# Side-chain changes in a nanobody directed at ribosomal protein uS15

The target is small ribosomal subunit protein uS15.

Target sequence: MSLEKDKSTVINNYKLHESDTGSADVQIALLTDRINQLIEHLKLHKQDHHSRRGLLKLVGRRRRLLAYLSKKDNARFRAVSERLGLRIKA

Starting nanobody, numbered sequentially along the chain: QVQLVESGGGLVQAGGSLRLSCAASGLTFSKNVMGWFRQAPGKEREFVAAIIRSGFTVYADSVKGRFTISRDNSKNTQYLQMNSLKPEDTAVYYCAAGHFNEDNPGDFSGYWGQGTQVTVSS

The two are predicted to dock like this:
Amino acid sequence: MSLEKDKSTVINNYKLHESDTGSADVQIALLTDRINQLIEHLKLHKQDHHSRRGLLKLVGRRRRLLAYLSKKDNARFRAVSERLGLRIKA
Amino acid sequence: QVQLVESGGGLVQAGGSLRLSCAASGLTFSKNVMGWFRQAPGKEREFVAAIIRSGFTVYADSVKGRFTISRDNSKNTQYLQMNSLKPEDTAVYYCAAGHFNEDNPGDFSGYWGQGTQVTVSS
């Protein structure tokens, strides 16, 4: 096996279906993970305005997905919010 | 330098179980989202399961209640326990490690293994 294999594992992008409510809770979980990572990063790097702008984008996107899920499948909305520890009024 | 190696695939009868493993080198699982995707012949690759850095797990609806993802950070390995297998679970299963794209959070990007075949006979 050569170094060629390592380069052939180049980043592949996979899109989740936005119209699928199961996809919405997966995206909310992934967004929450990245949001928490950025919050911890910014505690150590308070002047990293690029990452701060990224954090605000992700928070906004998560809020929109939560609103979507709340309307389409309220039971799933409550379940994902509880499992992730998000304080959301139903 | 990043390498993900899947194992544990094979042939099993419907209703049976398999446990897939994915060992990694060149990256630390606790700093990445880990997951499994699958691709059946003639179909697009689809999401199966993920475990995020906090340990929270998510599953595709088609596998909820039957599959369980887990990880062992001391061994830098993740696992997919597949129970109550059905013929429609037949696919090449890919281990993945990475993060989602900040500009398109539905995009999952990162590193992939070469895949392991799972065949469920009826």

All structures and binding outcomes described here are computational predictions, not measurements.

(1) The first variant changes Ile52 to Leu in CDR2 and Ser109 to Phe in CDR3, and predicted affinity rises sharply. Binder residue 52 stays against target Asp33 but trades Leu30 for Ala29. Whereas Ser109 only grazes target Asn12 and Asn13, Phe109 rests on Leu30, a natural partner for a hydrophobic ring. As the pose shifts, binder Val33 and Phe100 leave that leucine, and Arg53 gains a salt bridge to target Glu40. Both changes are kept, making this the baseline, the best design so far.

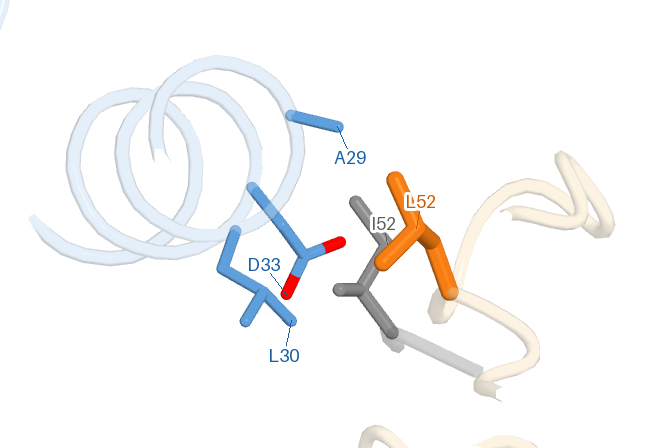
Ile52 to Leu, with the old side chain in gray, the new in orange, and target Ala29, Leu30 and Asp33 in blue. Each close-up shows one of several predicted models, with close polar atoms joined by dashes; the text goes by what most predictions agree on, which may be fewer bonds.

(2) Reverting Leu52 to Ile leaves predicted affinity about level. Isoleucine retains target Asp33 but loses Ala29, which binder Phe56 picks up. Since either isomer serves, the earlier gain appears to come mainly from Phe109. The baseline keeps Leu52.

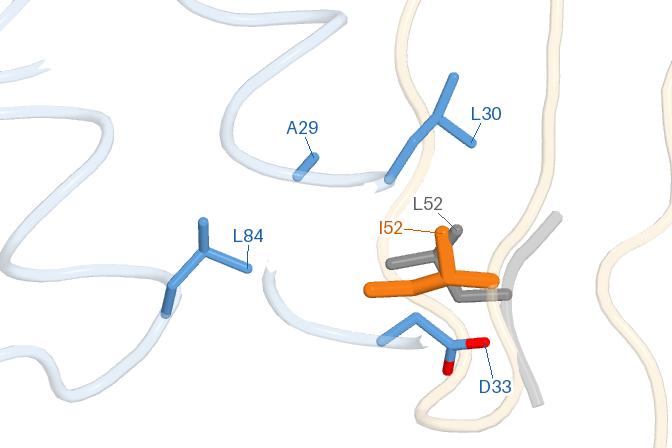
Leu52 to Ile, beside target Ala29, Leu30, Asp33 and Leu84.

(3) Changing Asn101 to Asp and Asp107 to Met, both in CDR3, is strongly disfavored by the calculation. Residue 101 loses its marginal contact with target Arg34. Residue 107, previously just brushing target His17 and Arg34, now lies against Leu16 and Leu30 and forms a backbone hydrogen bond with Leu16. Meanwhile binder Val33 and Arg53 lose contacts with target Asp33, so the new interactions may come at the expense of the fit elsewhere.

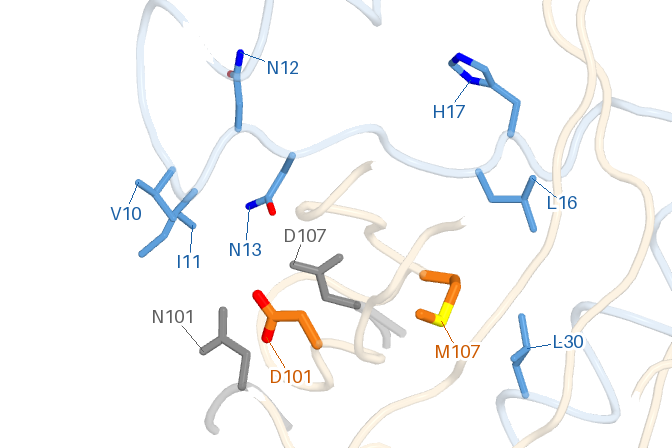
Asp107 to Met and Asn101 to Asp, with target residues including Leu16, His17 and Leu30.

(4) With Val33 to Phe in CDR1, predicted affinity falls. The ring keeps valine's contact with target Asp33 and also reaches Leu30. However, binder Arg53 loses its salt bridge to target Glu40, and binder Phe108 no longer lies against target Arg34. The ring may be too bulky to fit without disturbing its neighbors.

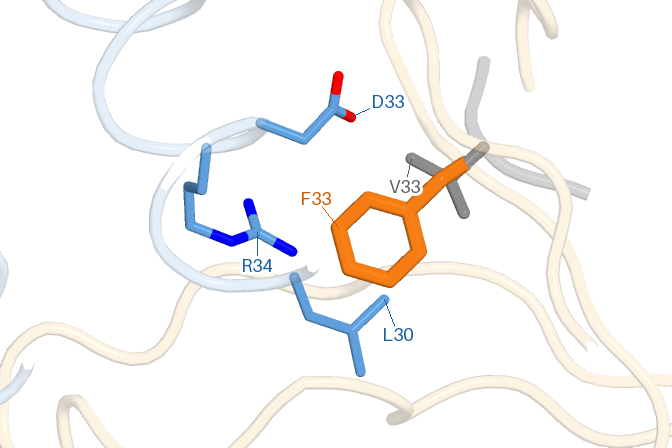
Val33 to Phe, facing target Leu30, Asp33 and Arg34.

(5) Asp107 to Glu together with Phe109 to Thr brings a steep fall in predicted affinity. Glu107 forms a salt bridge with target Lys15, but Thr109 gives up target Leu30 and only skims Asn13. Loss of the hydrophobic ring is the likelier cause, given the first two variants, although it is not isolated here.

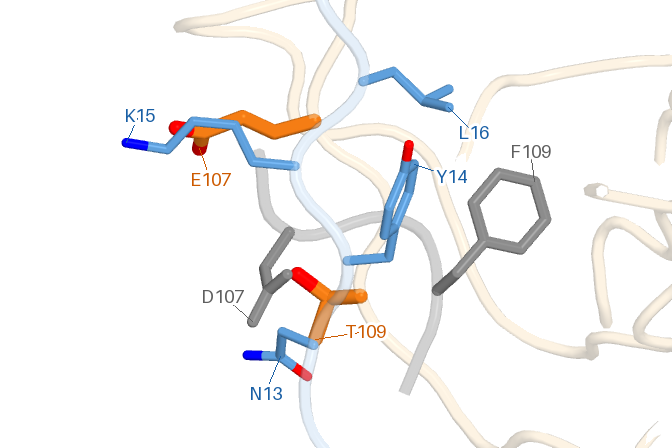
Asp107 to Glu and Phe109 to Thr near target Asn13, Tyr14, Lys15 and Leu16, with the old binder laid onto the new pose.

(6) A variant combining Val33 to Ala, Leu52 to Arg and Ser54 to Thr is heavily disfavored by the calculation. In the baseline, all three binder residues lie near target Asp33, and Leu52 also meets Ala29. The variant cannot be placed reliably on the target, so no new contacts are available to explain the loss.

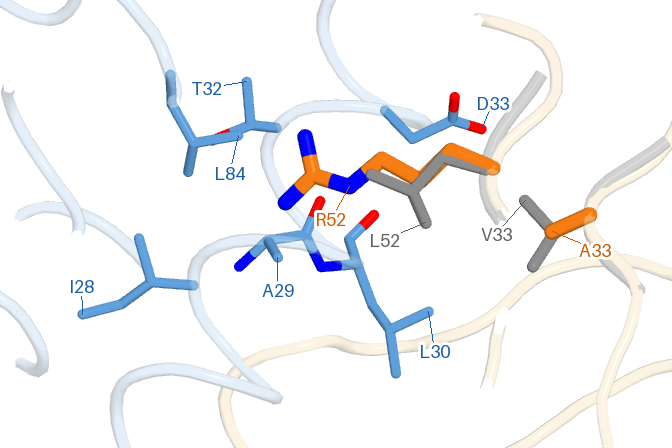
Leu52 to Arg and Val33 to Ala, laid onto the baseline pose near target Ala29, Leu30 and Asp33.

(7) When Arg53 changes to Tyr and Ser54 to Gly in CDR2, predicted affinity falls. Arg53 lies along target Gln37 and forms salt bridges with Asp33 and Glu40, whereas tyrosine retains only a hydrogen bond from its backbone to Asp33. Binder residue 54 remains peripheral. The lost side-chain contacts with this acidic patch are a plausible cause.

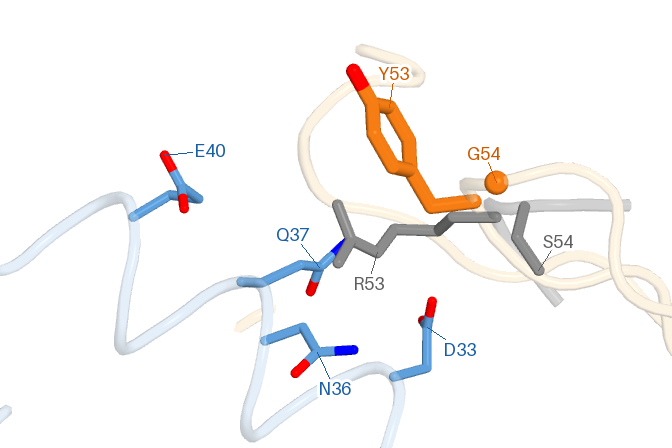
Arg53 to Tyr and Ser54 to Gly, opposite target Asp33, Asn36, Gln37 and Glu40.

(8) Val33 to Tyr, paired with Asn104 to Gln, is disfavored by the calculation. Tyr33 keeps target Asp33, adds Leu30 and hydrogen bonds to Arg34, while binder residue 104 has no stable contact in either form. These contacts do not explain the decline, but the parallel with phenylalanine suggests that position 33 accommodates rings poorly.

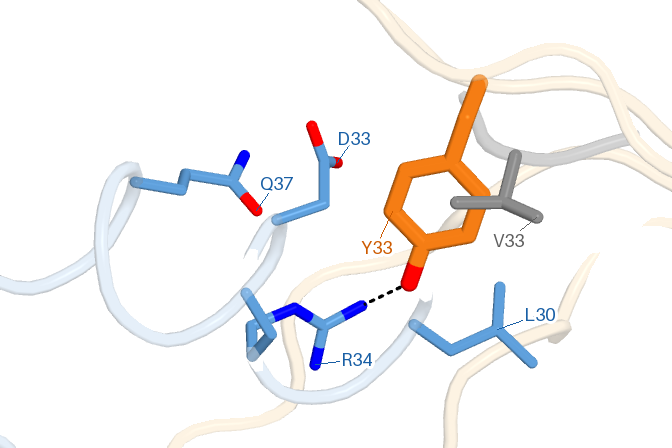
Val33 to Tyr, with target Leu30, Asp33, Arg34 and Gln37.

(9) Arg53 to Pro and Asn101 to Thr together make predicted affinity fall sharply. No dependable model of the complex emerges. Asn101 scarcely meets target Arg34 in the baseline, so suspicion rests on the proline, which can neither form arginine's salt bridges nor donate a backbone hydrogen bond to target Asp33.

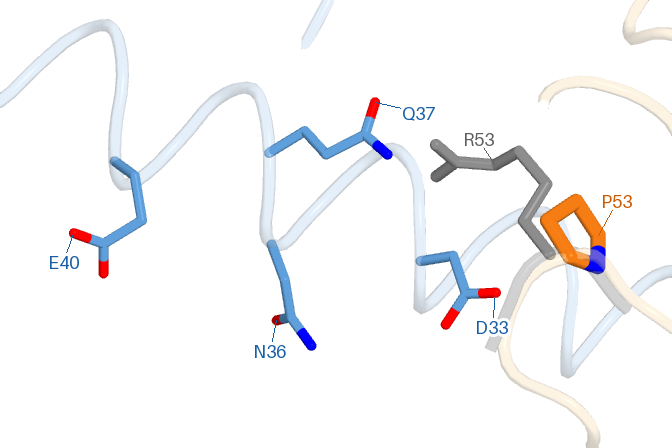
Arg53 to Pro, with target Asp33, Asn36, Gln37 and Glu40.

(10) Combining Arg53 to Tyr with Asn101 to Leu lowers predicted affinity. Tyr53 keeps the backbone bond to target Asp33 and the contact with Gln37, but forfeits the salt bridges. Leu101 finds a hydrophobic partner in target Leu38, and binder Ser54 gains hydrogen bonds to target Asp33. These additions apparently fail to offset the losses, which include the contact between binder Phe100 and target Arg34.

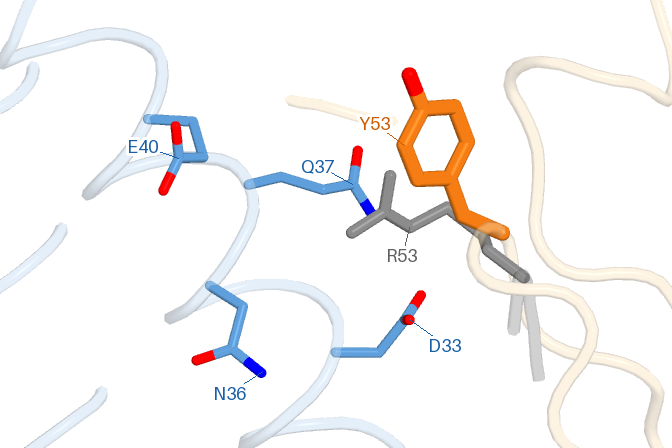
Arg53 to Tyr, alongside target Asp33, Asn36, Gln37 and Glu40.

(11) The variant carrying Val58 to Tyr, Asn104 to Tyr and Pro105 to Ile is disfavored by the calculation. Tyr58 extends from target Val26 to Ala29 and Arg83, and the previously unengaged residue 104 now meets target Arg34, Leu38, Gly54 and Leu58. Ile105 touches target Lys57, whereas proline sits on Gly54 and Leu58. The broader contact brings no net benefit, perhaps because proline's rigidity helps to shape CDR3.

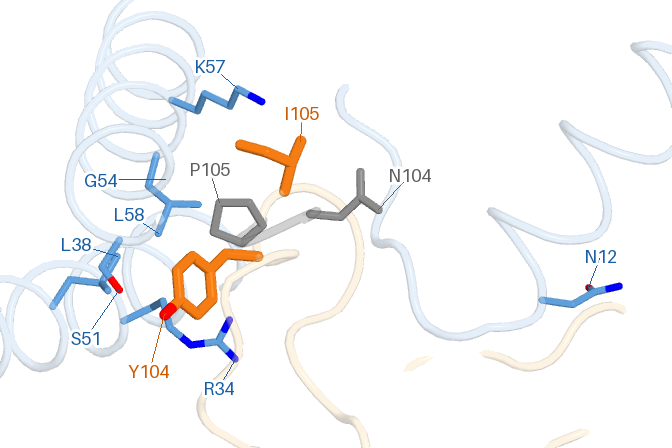
Asn104 to Tyr and Pro105 to Ile, near target Arg34, Leu38, Gly54, Lys57 and Leu58.

(12) With Val33 to Met, Arg53 to Thr and Val58 to Ile, predicted affinity is essentially unchanged. Met33 and Ile58 preserve the contacts with target Asp33 and Val26, respectively. Thr53 has no salt bridges, but it fits against target Asp33 and hydrogen bonds to it through both backbone and side chain. Engaging that aspartate may therefore matter more than carrying a positive charge. The baseline stands.

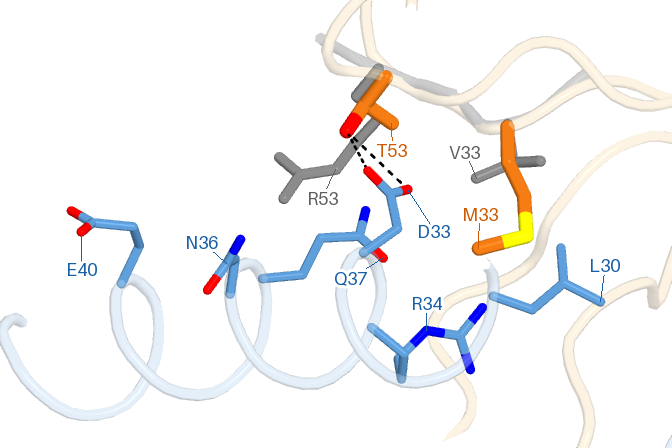
Arg53 to Thr and Val33 to Met, with target residues including Leu30, Asp33 and Glu40.

(13) Changing Val33 to Leu, Asn101 to Ser and Glu102 to Pro is favored by the calculation. Binder residue 33 moves from target Asp33 to Leu30, a better chemical match for an aliphatic side chain. Pro102 preserves glutamate's contact and backbone bond with target His50 while removing a negative charge near Asp48, and Ser101 has no steady partner. Better hydrophobic pairing and reduced repulsion may both contribute. All three changes enter the baseline.

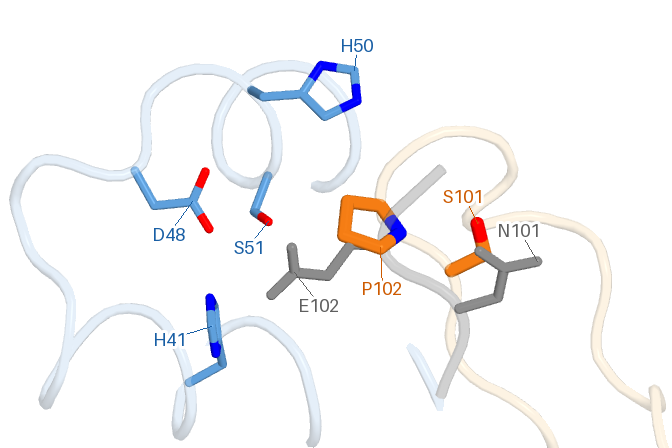
Glu102 to Pro and Asn101 to Ser, near target His41, Asp48, His50 and Ser51.

(14) Leu33 to Asp, Ala50 to Val and Asn104 to Thr jointly cause a large fall in predicted affinity. In the baseline, Leu33 rests on target Leu30, while Ala50 and Asn104 only brush target Leu30 and Arg34, respectively. The variant has no trustworthy pose. A carboxylate near target Leu30 and the acidic Asp33 is probably unwelcome, but the other changes may share the blame.

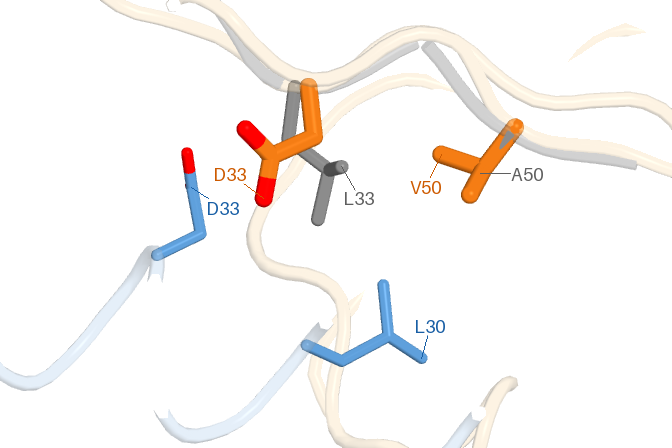
Leu33 to Asp and Ala50 to Val, laid onto the baseline pose beside target Leu30 and Asp33.

(15) His99 to Phe in CDR3 is neither favored nor disfavored by the calculation. Both residues hydrogen bond to target Arg34 through the backbone, which may explain why the exchange matters little. Binder Trp112 gains a contact with target Val10, but the change is not adopted.

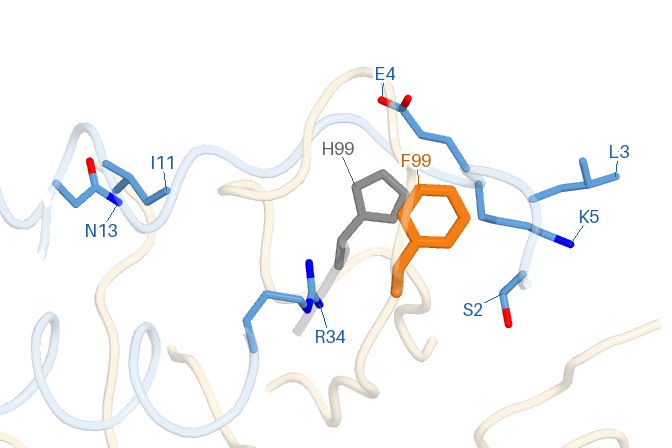
His99 to Phe, with target residues including Ile11, Asn13 and Arg34.

(16) After Thr57 to Ile, Phe100 to Trp and Phe108 to Leu, predicted affinity holds about steady. Residue 57 loses its backbone bond to target Arg83. Trp100 adds target His41 to the contacts with Arg34 and Leu38, while the smaller Leu108 keeps target Leu30 and Arg34 but loses Leu31. Gains and losses may cancel, and the baseline is retained.

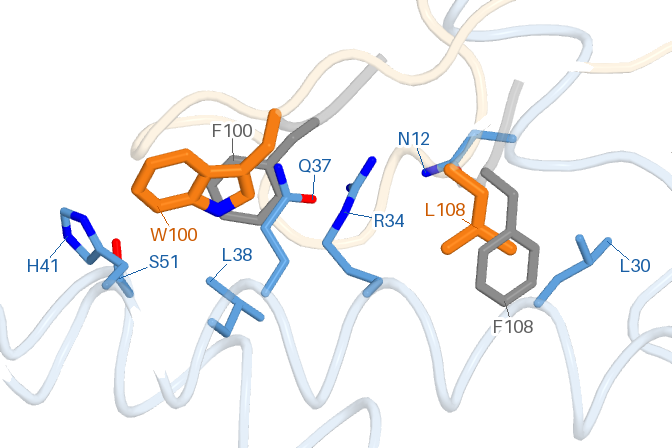
Phe108 to Leu and Phe100 to Trp, near target Leu30, Arg34, Leu38 and His41.

(17) With Phe56 to Val in CDR2, predicted affinity rises. Phenylalanine lies against target Arg83 and Leu84, which valine hardly reaches, yet in the adjusted pose binder Val58 gains target Ala29. The smaller side chain may let the loop settle more closely against the helix. Val56 joins the baseline.

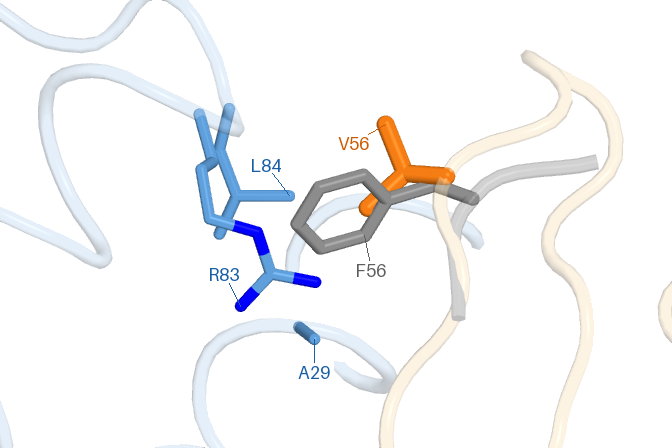
Phe56 to Val, beside target Ala29, Arg83 and Leu84.

(18) Leu52 to Trp is strongly disfavored by the calculation. Leucine fits against target Ala29 and Asp33, whereas the tryptophan variant yields no reliable arrangement of the complex. The indole is probably too large for a site that accepts leucine or isoleucine, and the change is discarded.

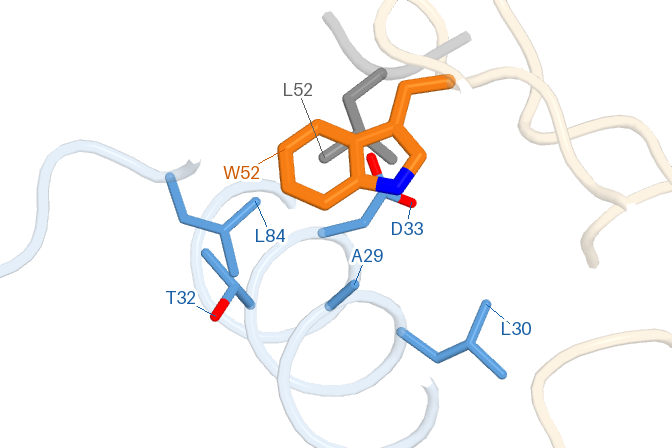
Leu52 to Trp, with target Ala29, Leu30, Thr32, Asp33 and Leu84.

The best design overall is variant 17, whose predicted affinity is far above that of the starting nanobody. It carries Val33 to Leu, Ile52 to Leu, Phe56 to Val, Asn101 to Ser, Glu102 to Pro and Ser109 to Phe.

Final sequence: QVQLVESGGGLVQAGGSLRLSCAASGLTFSKNLMGWFRQAPGKEREFVAAILRSGVTVYADSVKGRFTISRDNSKNTQYLQMNSLKPEDTAVYYCAAGHFSPDNPGDFFGYWGQGTQVTVSS

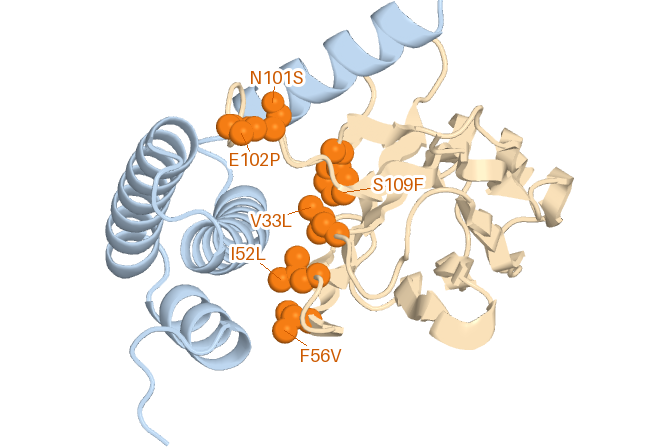
The final complex, with the target in pale blue, the binder in pale orange and the side chains that differ from the start as orange spheres.

The predictions favor a binder that covers target Leu30 with hydrophobic side chains and offers hydrogen bonds to the neighboring Asp33 and Arg34. Binder Phe109 has the clearest support, and Leu33 and Phe108 join it around that leucine. Target Arg34 is held by the CDR3 backbone at positions 99, 105, 107 and 108, and is contacted by Phe100 and Phe108. Binder position 53 does best with a polar side chain that engages target Asp33, either arginine or, in the one combination tried, threonine.

Around this center, the calculation prefers leucine or isoleucine at binder position 52 and valine over phenylalanine at 56. An uncharged residue at 102, near target Asp48, may also help. In the modelled complex, framework Phe37 and Phe47 cover target Tyr14, and binder Asp61 pairs with target Arg76, although no variant tests these positions.

The predictions argue against aromatic rings at binder position 33 and tryptophan at 52. Less certainly, because the changes come in groups, they also argue against aspartate at 33, arginine at 52, tyrosine or proline at 53, and replacing Pro105 or Asp107. On this helical surface, side chains that match the local size and chemistry are favored over those that merely add contacts.